# Reshaping a minibinder against a DUF4440 protein

We start with a helical minibinder of 65 residues, which lays its second and third helices against our target, a DUF4440 domain-containing protein from sea stars (Asteroidea).

Here is the target: MSELRQAIDKQNAEFEKHFAANDMEALKKLYTDDCRLMPHGKDTQIGSQSIPEIFGEVIKAGGTSLSLVADEVGPLGPVGTGDMVFERGHYKFSKPDGSAFAVGKHVVIWKKTSEGYKLYIDIFNDN

And here is the starting design: VKNLSIEELAELIKEYEKKKGVSAKMSEKAERYIAAAEFFGPSVLLNFFEENLLDDDERERFRAQ

Predicted starting complex, target first:
């Protein structure tokens, strides 16, 4: 497992944890302040202000846990820079009984910051 | 699998709520699923419809289309 993959898996585990805790402010902090959110039915949204609404609606509807799986992780740009990292992955929101609420896929561009990797571009939709 | 839009699914849900006489709690749940589908896509709403508003025979026929 590459160092980039391990770093991204760590951030996805933090995302899963904060979602399960319904800690929307902590979820927002995993994104850069100037991130690009690309949900299914909306134009690209600049900034993380919509994160509580997007993930809060899932919790309100009964999707109370989240699994994030990175399928591919690799660097963007010149070899060895590590400033930007792509992730192709998939997600599953689950109900309290363990059954699926929503299943889909994402592409994320991660940006290296002084606080570690944060989501910079996040496009996602159901299968 | 049907290629229904969120709008088409919402209309089917309203039709079946009226037909089946669902509780206020079920109707509120449907509204929450519609809101989530706005961000994630129509399949979450399709799953809600199949699981909550169709009996086993209806579900089988619906899936066969």
């Amino acid at each position: 497992m590459s160092e980039l993959r391990q770093a991204i898996d760590k951030q996805n585990a933090e995302f899963e944890k904060h979602f399960a805790a319904n800690d929307m402010e902590a979820l927002k902090k995993l994104y850069t302040d100037d991130c690009r959110l690309m949900p299914h039915g909306k134009d690209t949204q600049i900034g993380s202000q919509s994160i509580p609404e997007i993930f809060g609606e899932v919790i309100k509807a009964g999707g109370t846990s989240l699994s994030l799986v990175a399928d591919e992780v690799g660097p963007l740009g010149p070899v060895g820079t590590g400033d930007m990292v792509f992730e192709r992955g998939h997600y599953k929101f689950s109900k309290p009984d363990g059954s699926a609420f929503a299943v889909g896929k994402h592409v994320v561009i991660w940006k290296k910051t002084s606080e570690g990797y944060k989501l910079y571009i996040d496009i996602f939709n159901d299968n | 699998v049907k290629n229904l839009s969120i709008e088409e699914l919402a209309e089917l849900i309203k039709e079946y709520e009226k037909k089946k006489g669902v509780s206020a709690k079920m109707s509120e749940k449907a509204e929450r699923y519609i809101a989530a589908a706005e961000f994630f896509g129509p399949s979450v709403l399709l799953n809600f419809f199949e699981e909550n508003l169709l009996d086993d025979d209806e579900r089988e026929r619906f899936r066969a289309q």

Every structure and effect you will see comes from computational prediction of the interface, and none is measured.

On the binder's second helix, Arg32, Tyr33, Ala35 and Ala36 cover a target patch made of Glu57, Lys60, Ala61 and Phe101. Binder Phe39 and Phe40 follow, with Phe40 nestled among target Ile54, Val58, Tyr91, Phe93 and Phe124. On the third helix, Ser43 hydrogen-bonds to target Asp126, Val44 meets target Phe101 and Ala102, and Glu51 forms a salt bridge with target Lys95.

Each round mutates the best design so far, which we call the reference.

## Round 1: Y33R

For binding to the target, Y33R is predicted to be very harmful. The binder's Tyr33 rests against target Ala61 and Phe101, and with arginine there, the binder cannot be placed reliably. That nonpolar patch probably suits an aromatic ring better than a flexible, charged chain.

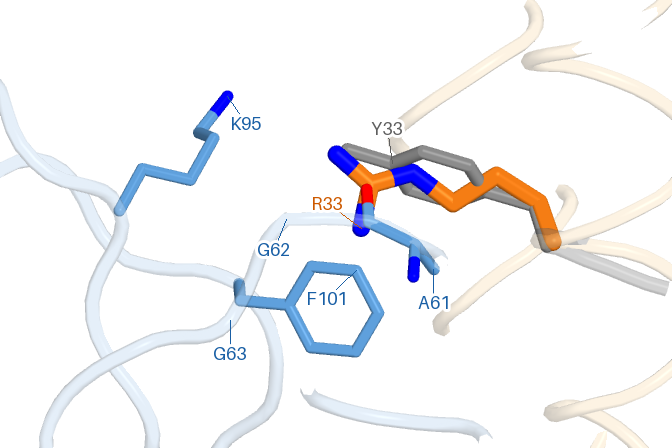
Y33R laid onto the reference pose near target Ala61 and Phe101, with the old side chain gray, the new one orange and target residues blue. Here and below, any dashes link polar atoms that lie close in one sampled model; a bond that most other predictions lack is treated as absent in the text.

## Round 2: F39Y

We would expect the F39Y variant to bind the target far more weakly than the reference. Binder Phe39 lies among target Pro39, Lys42, Glu53 and Ile54, with a backbone hydrogen bond to target His40. Tyrosine keeps all of this and adds a hydrogen bond to Glu53, so the contacts alone don't explain the loss. Perhaps taking the hydroxyl out of water costs more than the new bond repays.

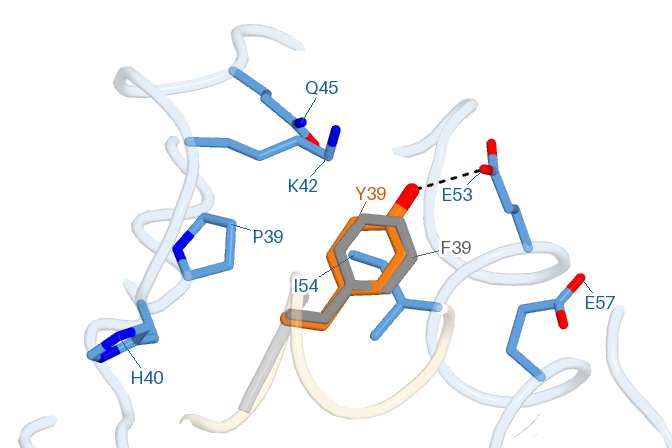
F39Y among target Pro39, His40, Lys42, Glu53 and Ile54.

## Round 3: R63E

The modelled interaction with the target is essentially unaffected by R63E. Position 63 sits on the binder's fourth helix, where neither side chain makes lasting contact with the target, so reversing the charge presumably has little to act on. The starting design remains our reference.

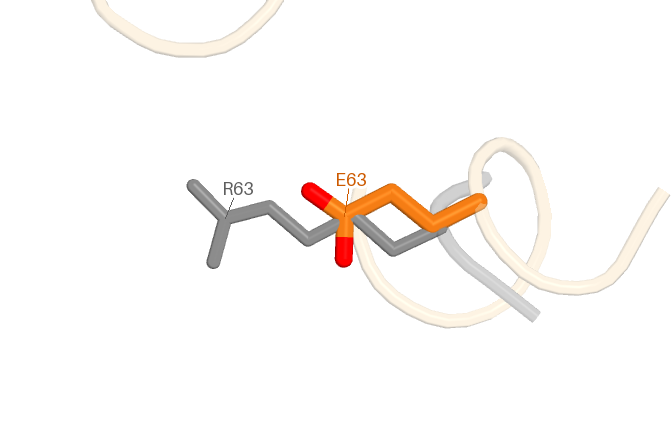
R63E, with no target residue near enough to draw.

## Round 4: Y16K and F39Y

The variant with Y16K and F39Y is one to drop, as it is predicted to bind worse. Position 16, on the binder's first helix, has no stable target contact before or after, and binder Tyr39 again hydrogen-bonds to target Glu53. The loss is smaller than with F39Y alone, for reasons the contacts don't reveal.

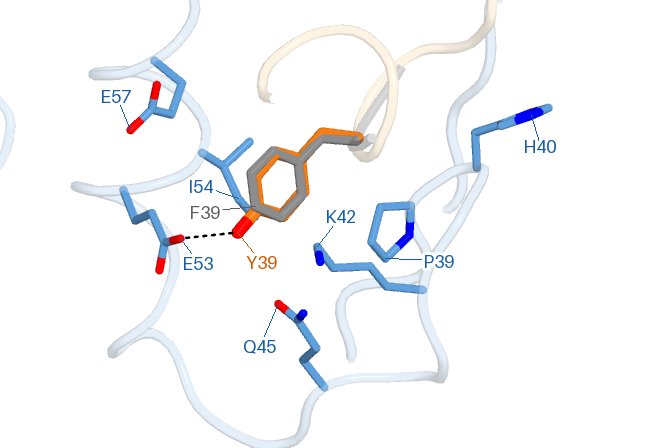
The F39Y mutation of this pair, beside target Pro39, Lys42, Glu53 and Ile54.

## Round 5: Y33R and F39Y

When Y33R and F39Y are introduced together, the computed complex is far weaker. The reference sets Tyr33 against target Ala61 and Phe101, and Phe39 beside target Pro39 and Ile54, whereas the variant finds no dependable docking position. Each mutation is damaging alone, and neither rescues the other.

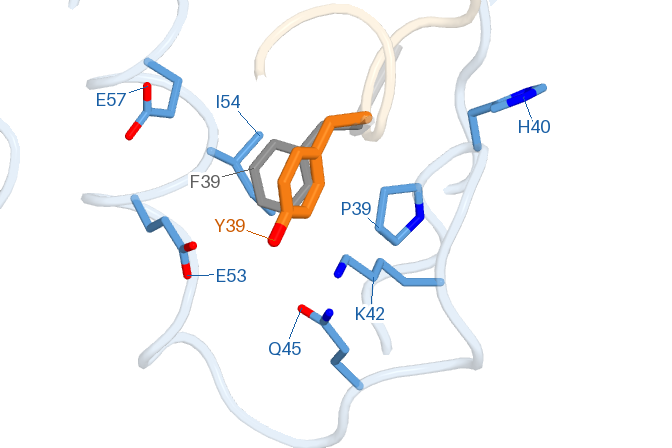
F39Y in the double variant, laid onto the reference pose near target Pro39, Glu53 and Ile54.

## Round 6: A35K and N52E

After A35K and N52E, the binder is predicted to hold the target more tightly than the reference does. On the second helix, Lys35 touches target Glu57 as the alanine did, now bringing a positive charge near that acid. On the third, Asn52 had no regular partner, but Glu52 forms a salt bridge with target Lys95. Meanwhile binder Glu51 loses its own bridge to Lys95, and binder Asn47 gains a hydrogen bond to the backbone of target Ala100.

Better charge matching is a plausible reason, though we cannot credit either mutation separately. Both go forward into the new reference.

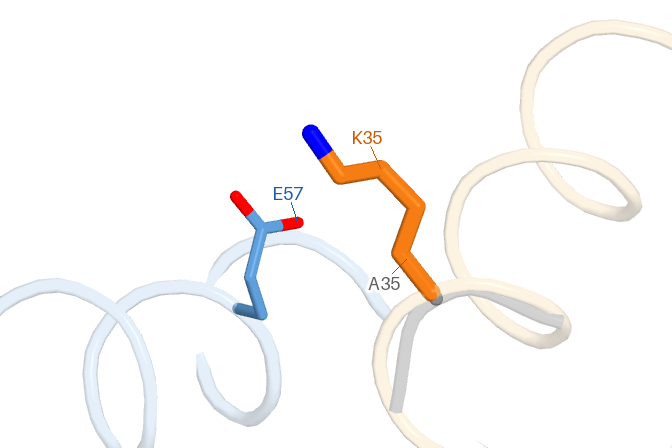
A35K beside target Glu57.

## Round 7: Y33Q and N47D

For predicted binding, the combination of Y33Q and N47D is severely harmful. Glutamine removes the binder's ring from target Ala61 and Phe101, while aspartate lacks the amide that lets binder Asn47 donate a hydrogen bond to target Ala100. Either could matter, and the variant's placement is too uncertain to read new contacts.

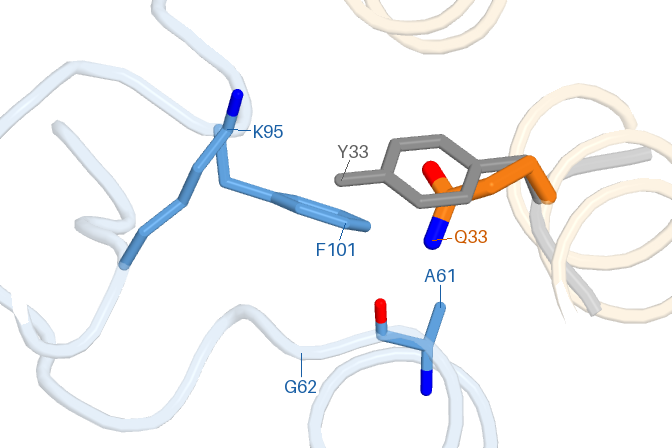
Y33Q laid onto the reference pose near target Ala61, Lys95 and Phe101.

## Round 8: A36Y

We would expect A36Y to bind much more weakly than the reference. Binder Ala36, on the second helix, touches target Phe101 with just a methyl group. With tyrosine, no trustworthy arrangement emerges, which suggests that the ring is too big for the space.

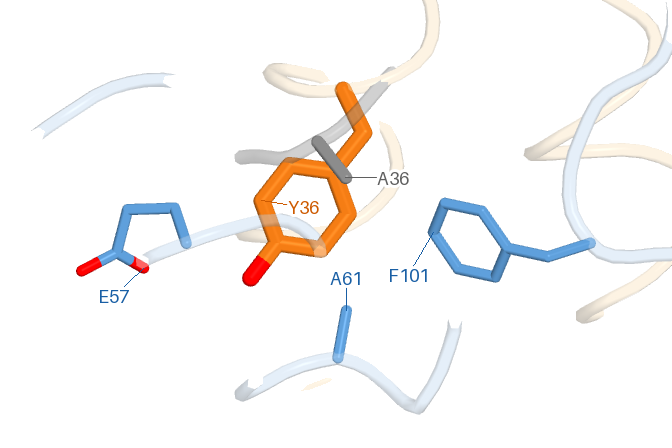
A36Y near target Glu57, Ala61 and Phe101.

## Round 9: A36K

The computed interaction between the target and the A36K variant suffers badly. Where alanine fitted against target Phe101, lysine leaves the binder without a settled position. A long chain with a charged tip is probably hard to bury here, even with target Glu57 nearby.

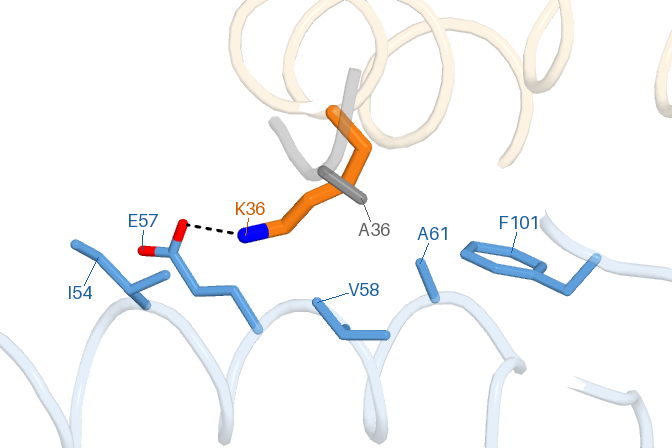
A36K near target Glu57, Val58 and Phe101.

## Round 10: A36V

The A36V variant is a keeper, predicted to bind the target better. Valine retains the contact with target Phe101 and also reaches target Glu57 and Val58. The gain comes even though binder Lys35 loses touch with Glu57 and binder Asn47 loses its bond to target Ala100.

Taking the three substitutions together, we can infer a small nonpolar space that alanine underfills and that accepts neither tyrosine nor lysine. Val36 joins Lys35 and Glu52 in the reference.

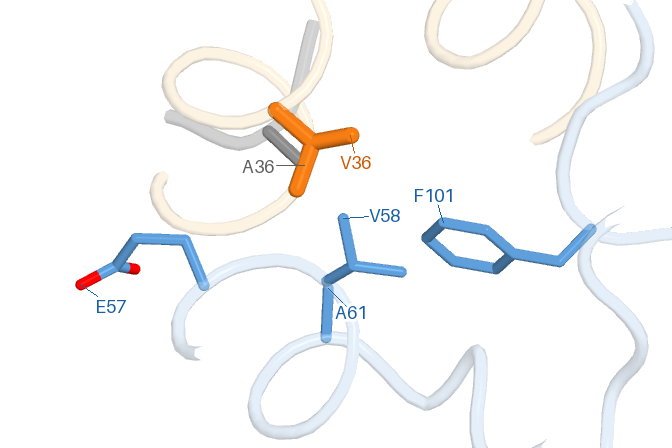
A36V among target Glu57, Val58, Ala61 and Phe101.

## Round 11: R32L and Y33V

When R32L and Y33V are introduced, the modelled complex is much weaker. In the current reference, binder Arg32 forms a salt bridge with target Glu57 and lies against target Ala61 and the like-charged Lys60. Leucine cannot make that bridge, and valine at 33 may be too short to replace the ring against target Phe101. The variant has no reliable binding geometry, and we cannot divide the blame.

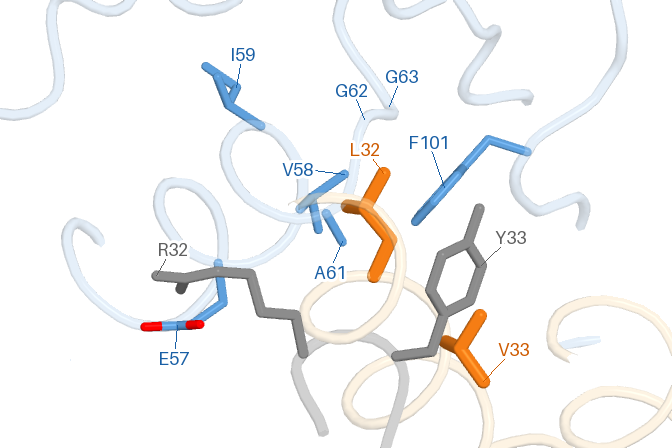
R32L and Y33V laid onto the reference pose near target Glu57, Ala61 and Phe101.

## Round 12: E52L

After E52L, the binder is expected to hold on about as tightly as the reference does. The salt bridge to target Lys95 gives way to a glancing contact from leucine. So that bridge appears dispensable, which cautions us against crediting it for the gain in round 6. With nothing gained, Glu52 stays.

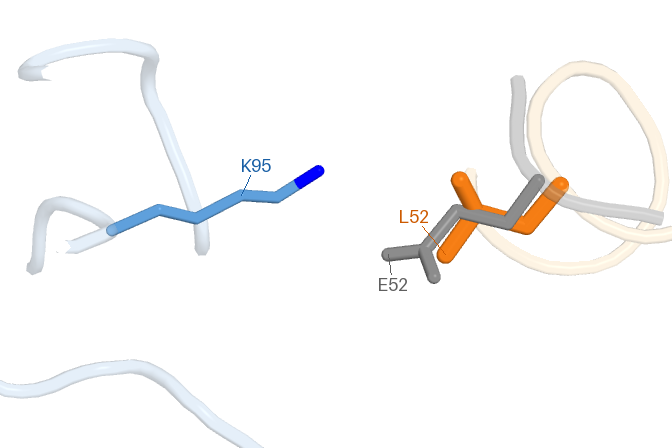
E52L beside target Lys95.

## Round 13: G41L

For binding to the target, G41L is computed to be highly damaging. The binder's Gly41, in the loop between its second and third helices, only grazes target His40 and Asp126, yet with leucine the docking becomes uncertain. Glycine may permit a turn that other residues strain to make, or there may simply be no room for a side chain.

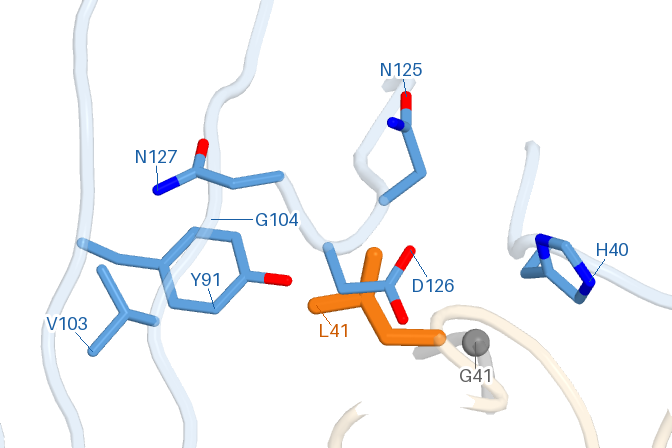
G41L laid onto the reference pose near target His40, Tyr91 and Asp126.

## Round 14: E38I and G41L

We would expect the variant with E38I and G41L to bind far more weakly than the reference. Binder Glu38, on the second helix, shares a backbone hydrogen bond with the target's own Gly41, but the variant is too poorly placed to tell whether that survives. G41L is enough for a large loss by itself, so we learn little about isoleucine at 38.

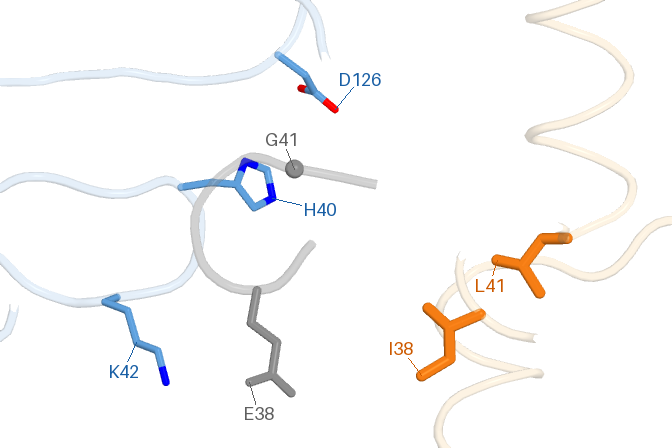
E38I and G41L laid onto the reference pose near target His40, Lys42 and Asp126.

## Round 15: E38L and F40I

With E38L and F40I, the predicted interaction suffers heavily. Binder Phe40 fills the hydrophobic pocket around target Tyr91, Phe93 and Phe124, and its backbone bonds to that of target Asp126. The variant settles into no convincing position. Isoleucine, shorter and branched, probably fills the pocket poorly, although leucine at 38 may share the responsibility.

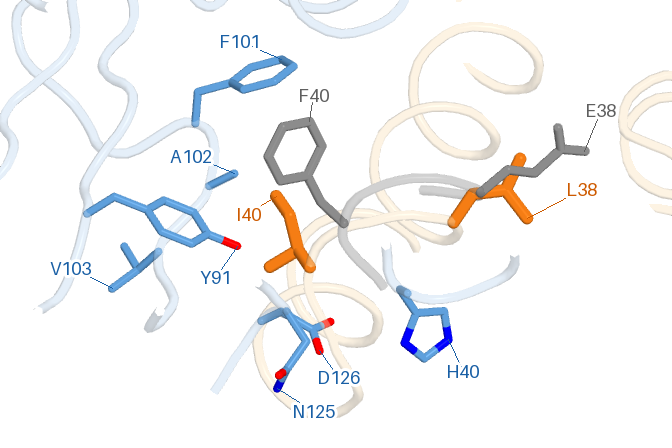
F40I and E38L laid onto the reference pose near target His40, Tyr91, Phe101 and Asp126.

## Round 16: R32M and F39M

The variant with R32M and F39M brings no real gain or loss in predicted binding. Binder Met32 still lies against target Lys60 and Ala61. It gives up the bridge to target Glu57 but also the like-charge encounter with Lys60, and these may offset each other. Binder Met39 keeps the phenylalanine's contacts except for target Glu53. Methionine seems an adequate stand-in at both sites, at least as a pair, and the reference is unchanged.

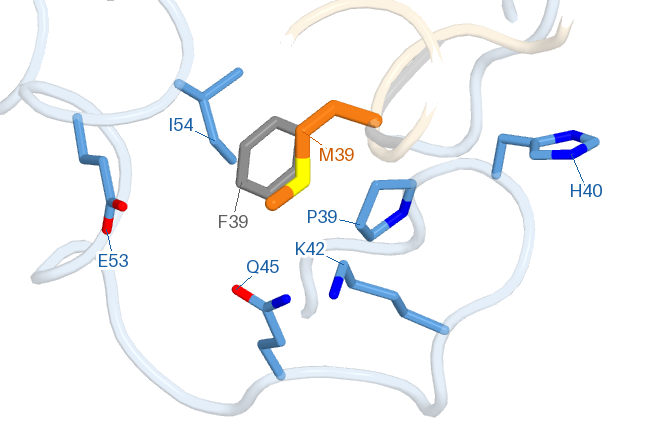
F39M near target Pro39, His40, Lys42 and Ile54.

## Round 17: R32Q and E38G

When R32Q and E38G are introduced, the computed complex is about as tight as before. Of the arginine's partners, binder Gln32 keeps only target Ala61. Binder Gly38 loses the backbone bond to target Gly41 and just brushes target His40 and Lys42, while binder Ser43 gains a hydrogen bond to the backbone of target Asn127. Neither original side chain looks essential, though the new bond may hide a cost. We carry neither mutation forward.

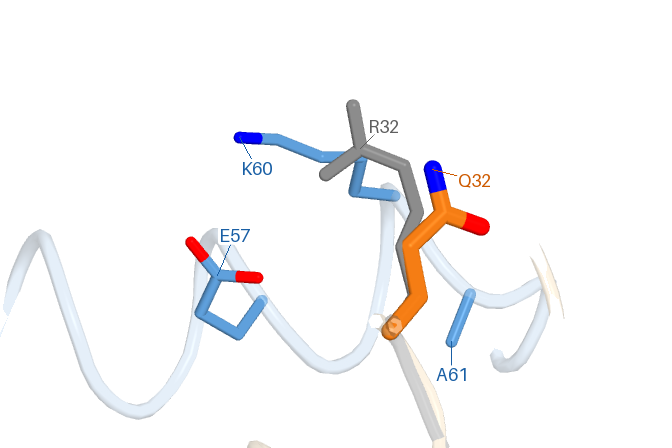
R32Q near target Glu57, Lys60 and Ala61.

## What this target wants

The best design overall carries A35K, A36V and N52E, and is predicted to bind far better than the start, with a confidently modelled interface.

Here is its sequence: VKNLSIEELAELIKEYEKKKGVSAKMSEKAERYIKVAEFFGPSVLLNFFEEELLDDDERERFRAQ

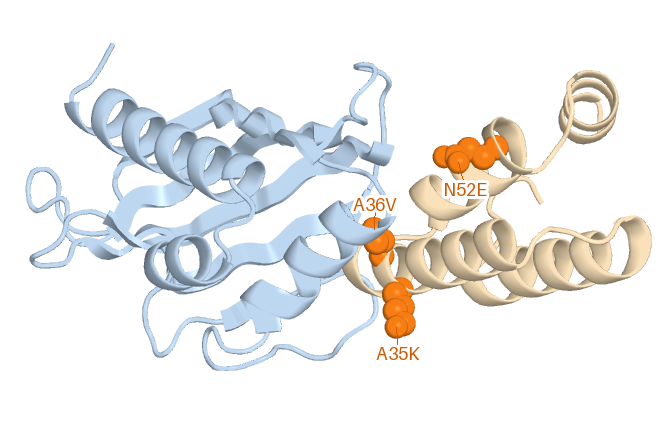
The final complex, with the target pale blue, the binder pale orange and the side chains that differ from the start as orange spheres.

The predictions favor a largely nonpolar face on the binder's second helix, carried by positions 33, 36, 39 and 40. Position 36 does best with valine, a compact hydrophobic residue that reaches target Val58 and Phe101. Position 39 takes phenylalanine, or methionine in the pairing tried. Tyrosine at 33 and phenylalanine at 40 are worth keeping, although 40 is only ever changed alongside another position. Glycine is favored in the loop at 41, and binder Ser43 and Val44 extend the interface but remain untested.

Around that core, the predictions favor binder Lys35 and Glu52 as a pair, while positions 32, 38 and 52 show some tolerance for change. They argue against arginine at 33, a bulky or long charged residue at 36, tyrosine at 39 despite its extra hydrogen bond, and leucine at 41.